Student: What surface does this nanobody cover on its target, a polymerase beta domain protein from an unclassified Parcubacteria group organism?

Target: MLRLSNTTKNKLQKLGVGIVYLFGSQAQKTATRQSDIDIGIVFVDPKKSVRHRLKLYTTIHTMVEGGAFTNMDGSRLDISFLQQANPALAMAAMQYGVVLFEQSPIFRANFEEQALKLYVDYLPLKYAYEKANFAAFA

Starting nanobody: EVQLVESGGGLVQPGGSLRLSCAASDYTFSSYDLGWYRQAPGKGREFVAAILSGGSIDYADSVKGRFTISRDNSKNTVYLQMNSLRAEDTAVYYCAALTVRLRIKLYWGQGTQVTVSS

Computed backbone of the complex, before any changes:
Amino acid sequence: MLRLSNTTKNKLQKLGVGIVYLFGSQAQKTATRQSDIDIGIVFVDPKKSVRHRLKLYTTIHTMVEGGAFTNMDGSRLDISFLQQANPALAMAAMQYGVVLFEQSPIFRANFEEQALKLYVDYLPLKYAYEKANFAAFA
Amino acid sequence: EVQLVESGGGLVQPGGSLRLSCAASDYTFSSYDLGWYRQAPGKGREFVAAILSGGSIDYADSVKGRFTISRDNSKNTVYLQMNSLRAEDTAVYYCAALTVRLRIKLYWGQGTQVTVSS
Repeated sequence: MLRLSNTTKNKLQKLGVGIVYLFGSQAQKTATRQSDIDIGIVFVDPKKSVRHRLKLYTTIHTMVEGGAFTNMDGSRLDISFLQQANPALAMAAMQYGVVLFEQSPIFRANFEEQALKLYVDYLPLKYAYEKANFAAFA
Repeated sequence: EVQLVESGGGLVQPGGSLRLSCAASDYTFSSYDLGWYRQAPGKGREFVAAILSGGSIDYADSVKGRFTISRDNSKNTVYLQMNSLRAEDTAVYYCAALTVRLRIKLYWGQGTQVTVSS
């Protein structure tokens, strides 16, 4: 299981990060050595995360790539700012992901409630996509 | 694949000026967040300046008032005007581009050397 060091958690908190999810094949234990590492980031103040997006992304990417996780050999790092992402991605992170860091349980509960509301508004598009993929396998 | 090519580096005396340019190979340039980073010998890569697709601009505290980032979407180019240069500004300067379409992707240029010495 991938984990964040206390040093990395402190640095993320100072950057205004409120939640870190690990999701995708790594969280679902389907990972191979060539699987992507999917990291979902939730910021305490999403307006600041848009304003400083490049700086925050490069800082977090370097921090995670530079040894925040063990055994990164052969893996591709994919970082998403969940408040700026497709609602389906945020839902996947919270539904199937593992929480690596949270500022507080109340902050995470509030984020996940909002993410669910946005996902419900997205559902007609998601169901159309799933019907197409399911029909291909049926 | 976005390719970034920096130019405009060189040797300059303290107090002098240089203008760095970074040309991008991609026609969707206007949608990128763009920035400049620098790396001095033996040190990590340090943020210098960013200009987002929405126009927001950010600077490192060490360069505020001396450096100006700008972009020209018609030329697919981001610039860094560096004034009042100091010895501590000596570094390799890297252009960065962040595409934010469906997934965030980060691209780096090869770097251009800036040397400030008398």

Tutor: Mainly a helical stretch from R51 to T58, plus the acidic D38 and D78 on nearby strands. Numbering runs sequentially along each chain, without an antibody scheme. Every structure and binding outcome here is computed, not measured.

Student: What do S56N in CDR2 and R101G in CDR3 do in round one?

Tutor: They are predicted to strengthen binding, giving a new working design. Position 56 only grazes target R51, before and after. R101 had no steady contact, whereas G101 brushes target Q84 and the binder's L102 now packs on target N86. Glycine may let the loop settle, but neither edit is tested alone.

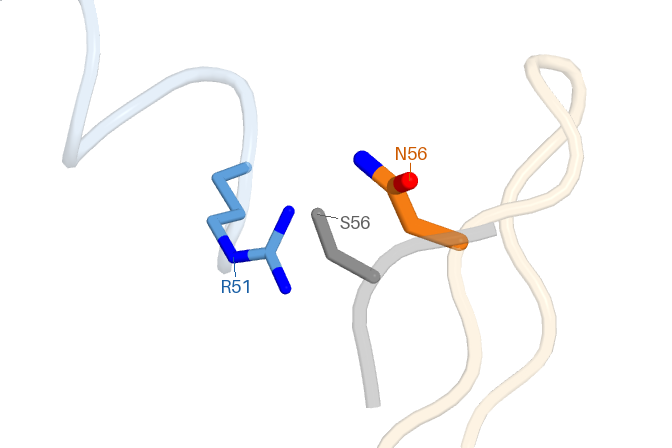
S56N beside target R51, with the old side chain gray, the new one orange and target residues blue. In every panel, a dashed line is a polar contact in that particular model; some don't hold up in repeat predictions, and the text doesn't count them.

Student: Round two tries L52V, N56Q, L98E and R103N. What happens?

Tutor: Expect a far weaker binder, with no reliable pose. The binder's L52 lay against target R51, L98 against target R53, L54 and Y57, and R103 formed salt bridges with target D38 and D78. Putting a charge on a largely hydrophobic patch and removing one from an acidic patch could each be costly.

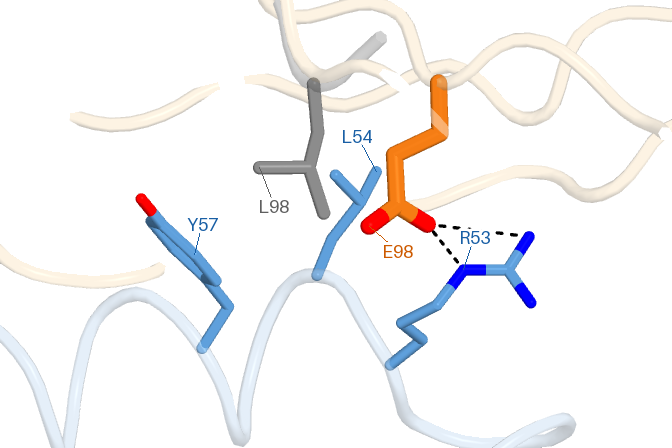
L98E with target R53, L54 and Y57.

Student: How about N56Q, V100Y, L102N and R103A in round three?

Tutor: That set is predicted to weaken binding. Y100 keeps valine's packing on target R53 and adds a hydrogen bond. However, Q56 and N102 have no steady contacts, and A103 merely rests on target D78. The lost salt bridges are a plausible cause, though not an isolated one.

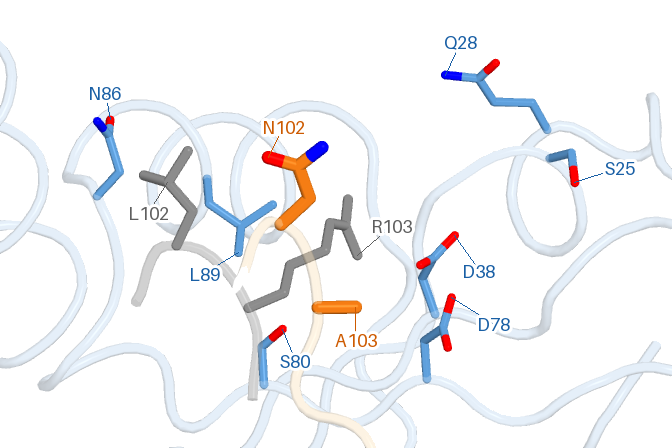
R103A and L102N with target residues including D38, D78 and N86.

Student: And round four, L98F with L106I in CDR3?

Tutor: Predicted binding weakens sharply, and no pose is dependable. Both binder leucines packed on target Y57, with L106 also reaching target T58. The replacements are still hydrophobic, so shape may matter: phenylalanine is bulkier, and isoleucine branches closer to the backbone.

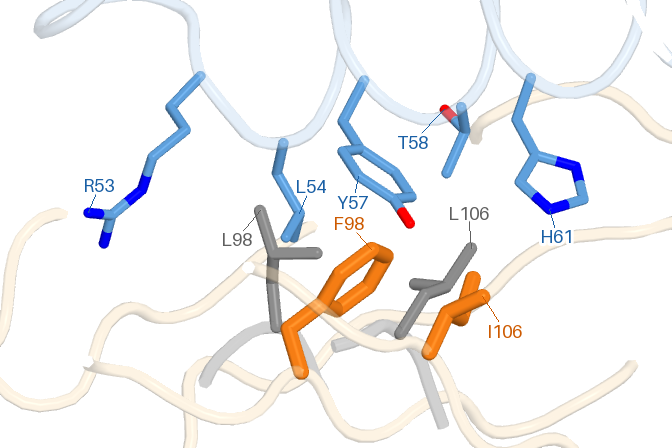
L98F and L106I with target R53, L54, Y57, T58 and H61.

Student: What comes of S53Y and K105H in round five?

Tutor: The variant is expected to be a weaker binder. Tyrosine only skims target R53, as serine did. H105 gives up lysine's light touch on target D78, and the binder's V100 stops packing on R53. Losing that packing, or a positive charge near an acid, could explain it.

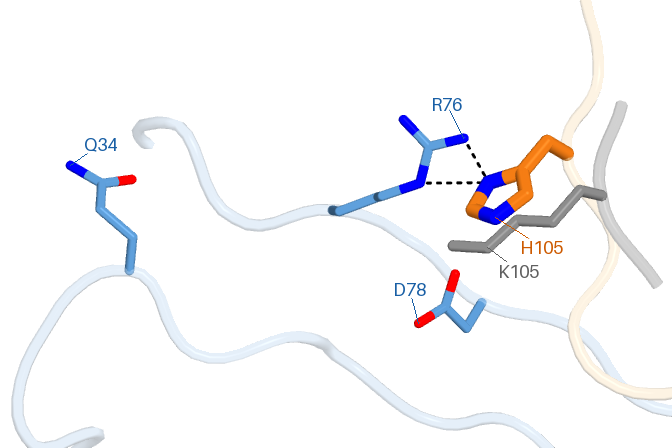
K105H with target Q34, R76 and D78.

Student: Does S53T alone matter in round six?

Tutor: Predicted binding is about the same, so the working design stays. Threonine keeps the hydroxyl and adds a methyl group, but still makes only glancing contact with target R53.

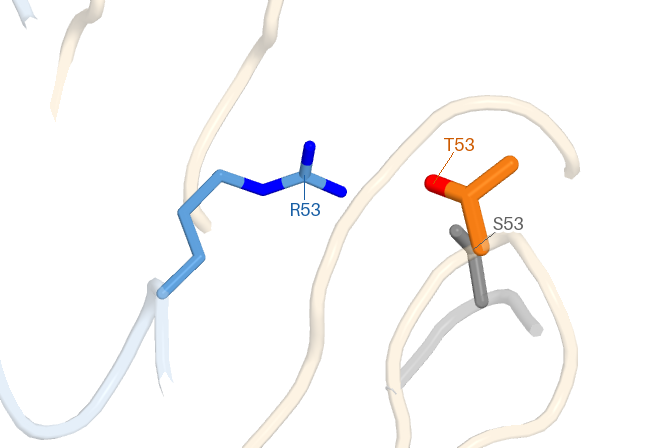
S53T beside target R53.

Student: Round seven combines L52I, N56Y, D58E and L98P. How does it fare?

Tutor: It is expected to be a much weaker binder and has no trustworthy pose. The binder's D58 hydrogen-bonded to target H52, next to L52's packing on target R51, and longer or differently branched side chains may not fit. Proline at 98 also replaces a central leucine and constrains the backbone. The blame cannot be divided.

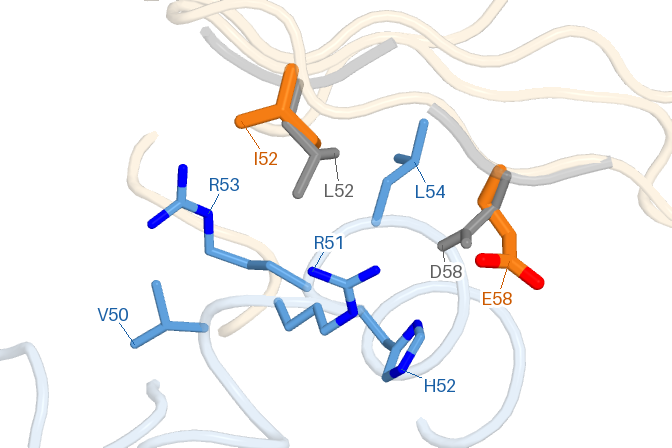
L52I and D58E laid onto the earlier design's pose, with target V50 through L54.

Student: What about D33W, G35R, L98F and L102M in round eight?

Tutor: These are predicted to weaken binding greatly, leaving the pose uncertain. In CDR1, D33 formed a salt bridge with target R53, and G35 just touched target L54. Tryptophan cannot pair charges, and arginine probably crowds the site. L98's packing and L102's contact with target N86 are also at stake.

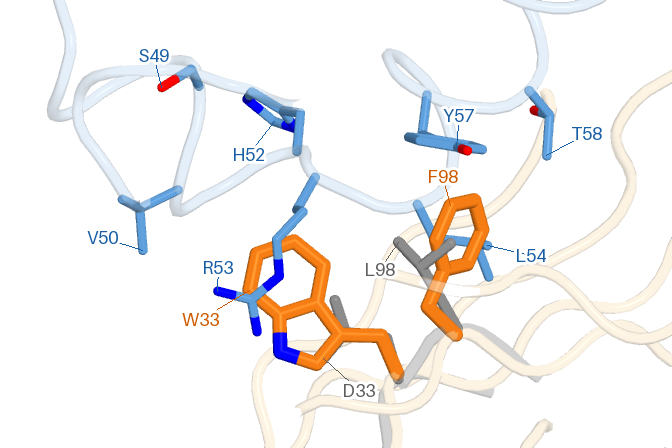
L98F and D33W laid onto the earlier design's pose, with target residues including R53, L54 and Y57.

Student: And S30R in CDR1, for round nine?

Tutor: It leaves predicted binding essentially unchanged and is not kept. Neither side chain touches the target steadily, so the added charge apparently has no partner.

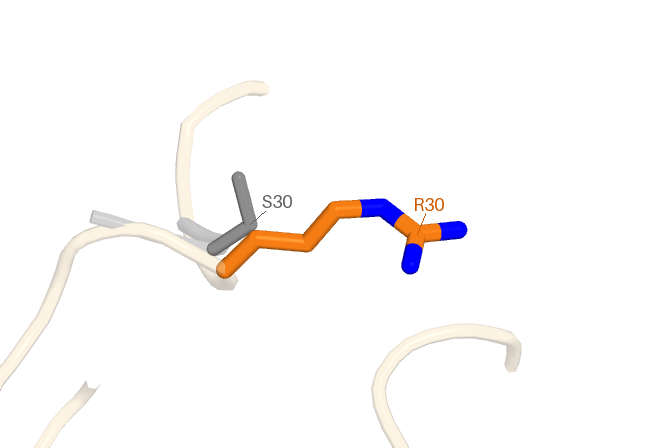
S30R, with no target residue near enough to draw.

Student: What does I104L in CDR3 do in round ten?

Tutor: It is predicted to strengthen binding and joins the working design. Isoleucine packed on target Y57 and F81. Leucine keeps the Y57 packing and gains a backbone hydrogen bond to that residue, though the F81 contact drops out here. Moving the branch outward may help the loop seat itself.

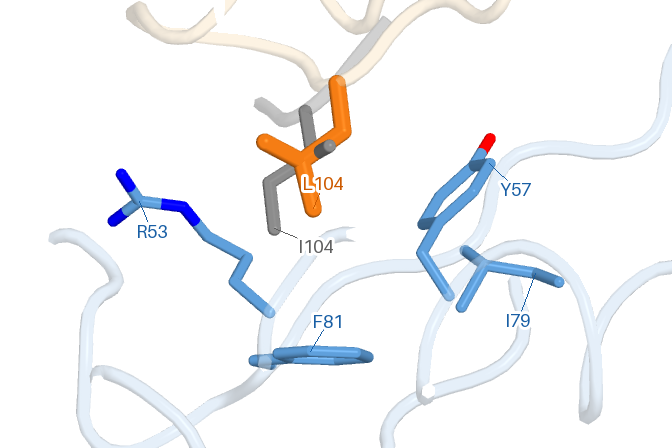
I104L with target R53, Y57, I79 and F81.

Student: Round eleven pairs S53T with I57L in CDR2. What follows?

Tutor: No real change in binding is predicted, and neither edit is retained. T53 again grazes target R53. The binder's I57 had a backbone hydrogen bond to target R51 that L57 lacks, which suggests the bond is dispensable.

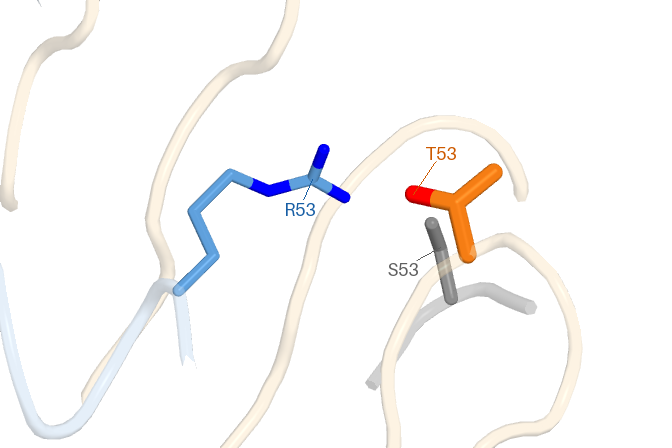
S53T next to target R53.

Student: How do N56I and L104P fare in round twelve?

Tutor: Expected binding holds about level, so the working design stands. I56 packs on target R51, which asparagine only brushed. P104 still packs on target Y57 but loses the backbone hydrogen bond, and the binder's V100 comes off target R53. Gains and losses may cancel.

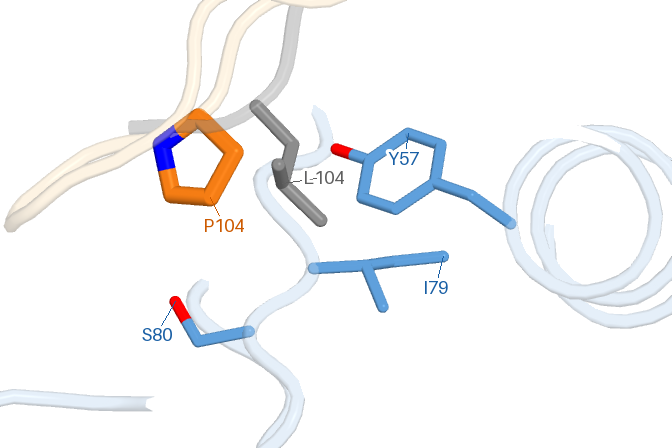
L104P with target Y57, I79 and S80.

Student: And D33V with L104I in round thirteen?

Tutor: The pair is predicted to weaken binding severely, with no credible pose. L104I undoes an earlier gain, but isoleucine supported a pose before. Suspicion therefore falls on valine, which cannot form the salt bridge to target R53.

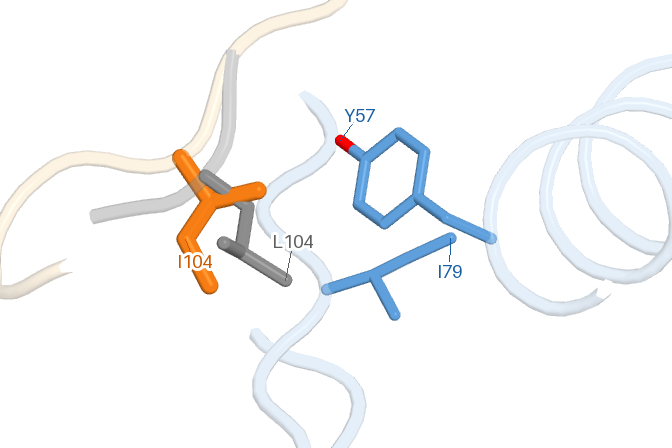
L104I laid onto the earlier design's pose, with target Y57 and I79.

Student: Round fourteen brings T28G, Y32L, S53T and T99F. What is the outcome?

Tutor: This is expected to be a stronger binder, and it becomes the working design. T53 now hydrogen-bonds to target R53, and the binder's L98 gains packing there, while its I57 loses the backbone bond to target R51. Binder positions 28, 32 and 99 have no steady contacts before or after. Since S53T alone made little difference, they may help indirectly by shaping the loops, but no single edit earns the credit.

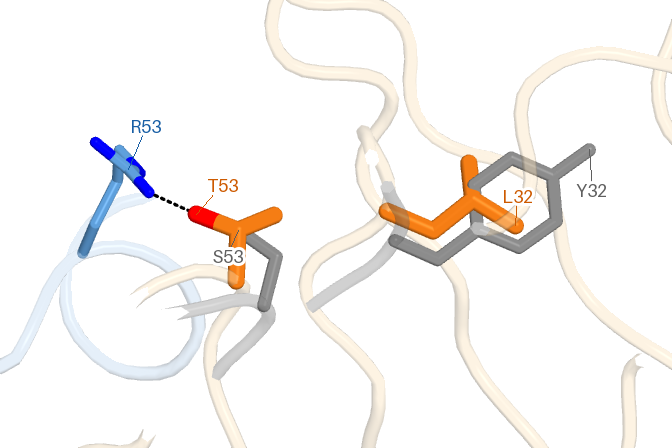
S53T and Y32L with target R53.

Student: What does D33A do by itself in round fifteen?

Tutor: Binding is predicted to weaken drastically, and no convincing pose remains. Alanine removes the carboxylate that paired with target R53. Because it is small, crowding is an unlikely cause, so the salt bridge looks essential. That fits the tryptophan and valine variants too.

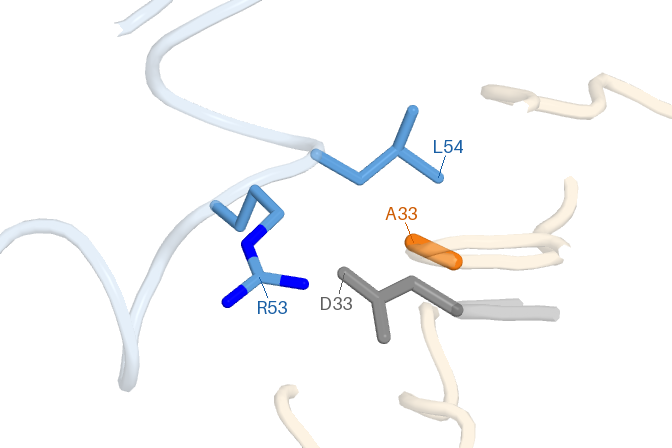
D33A with target R53 and L54.

Student: And G35A in round sixteen?

Tutor: A weaker binder is expected. A35 packs on target L54, which glycine hardly reached, and the binder's D33 now does too. But framework Y37 loses its hydrogen bond to target T58, and the binder's K105 comes near the like-charged target R76. Even a methyl group seems to shift the fit.

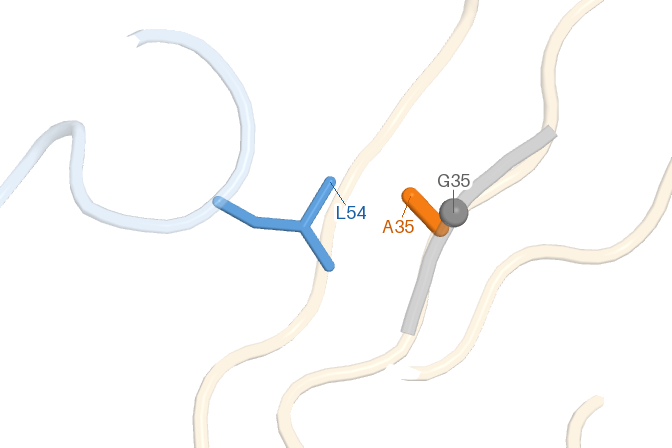
G35A beside target L54.

Student: Which design is best overall?

Tutor: The one from round fourteen, carrying T28G, Y32L, S53T, S56N, T99F, R101G and I104L. It is expected to be a far stronger binder than the start, with moderate confidence in the modelled interface.

Final nanobody: EVQLVESGGGLVQPGGSLRLSCAASDYGFSSLDLGWYRQAPGKGREFVAAILTGGNIDYADSVKGRFTISRDNSKNTVYLQMNSLRAEDTAVYYCAALFVGLRLKLYWGQGTQVTVSS

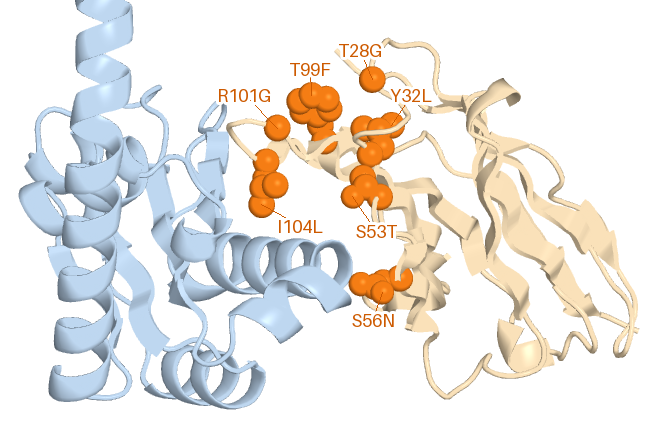
The final complex, with the target pale blue, the binder pale orange and side chains differing from the start as orange spheres.

Student: So what does this target want from a binder?

Tutor: The predictions favor complementary charges around a snug hydrophobic center. Target R53 wants aspartate at binder position 33, supported by T53's hydroxyl and packing from L52 and V100. Target D38 and D78 appear to suit arginine at 103.

Target L54, Y57 and T58 are covered by the binder's leucines at 98, 104 and 106, along with A50, Y37 and W108. Leucine is favored over isoleucine at 104, where it lies on target Y57 and F81 in the final model. Binder F47 on target K55 and binder D58 on target H52 complete the site.

The predictions argue against removing the acid at 33 or enlarging G35. Replacing L98 or R103 also looks risky, though those edits always come with others. An added contact is worth little if it displaces those already holding the interface.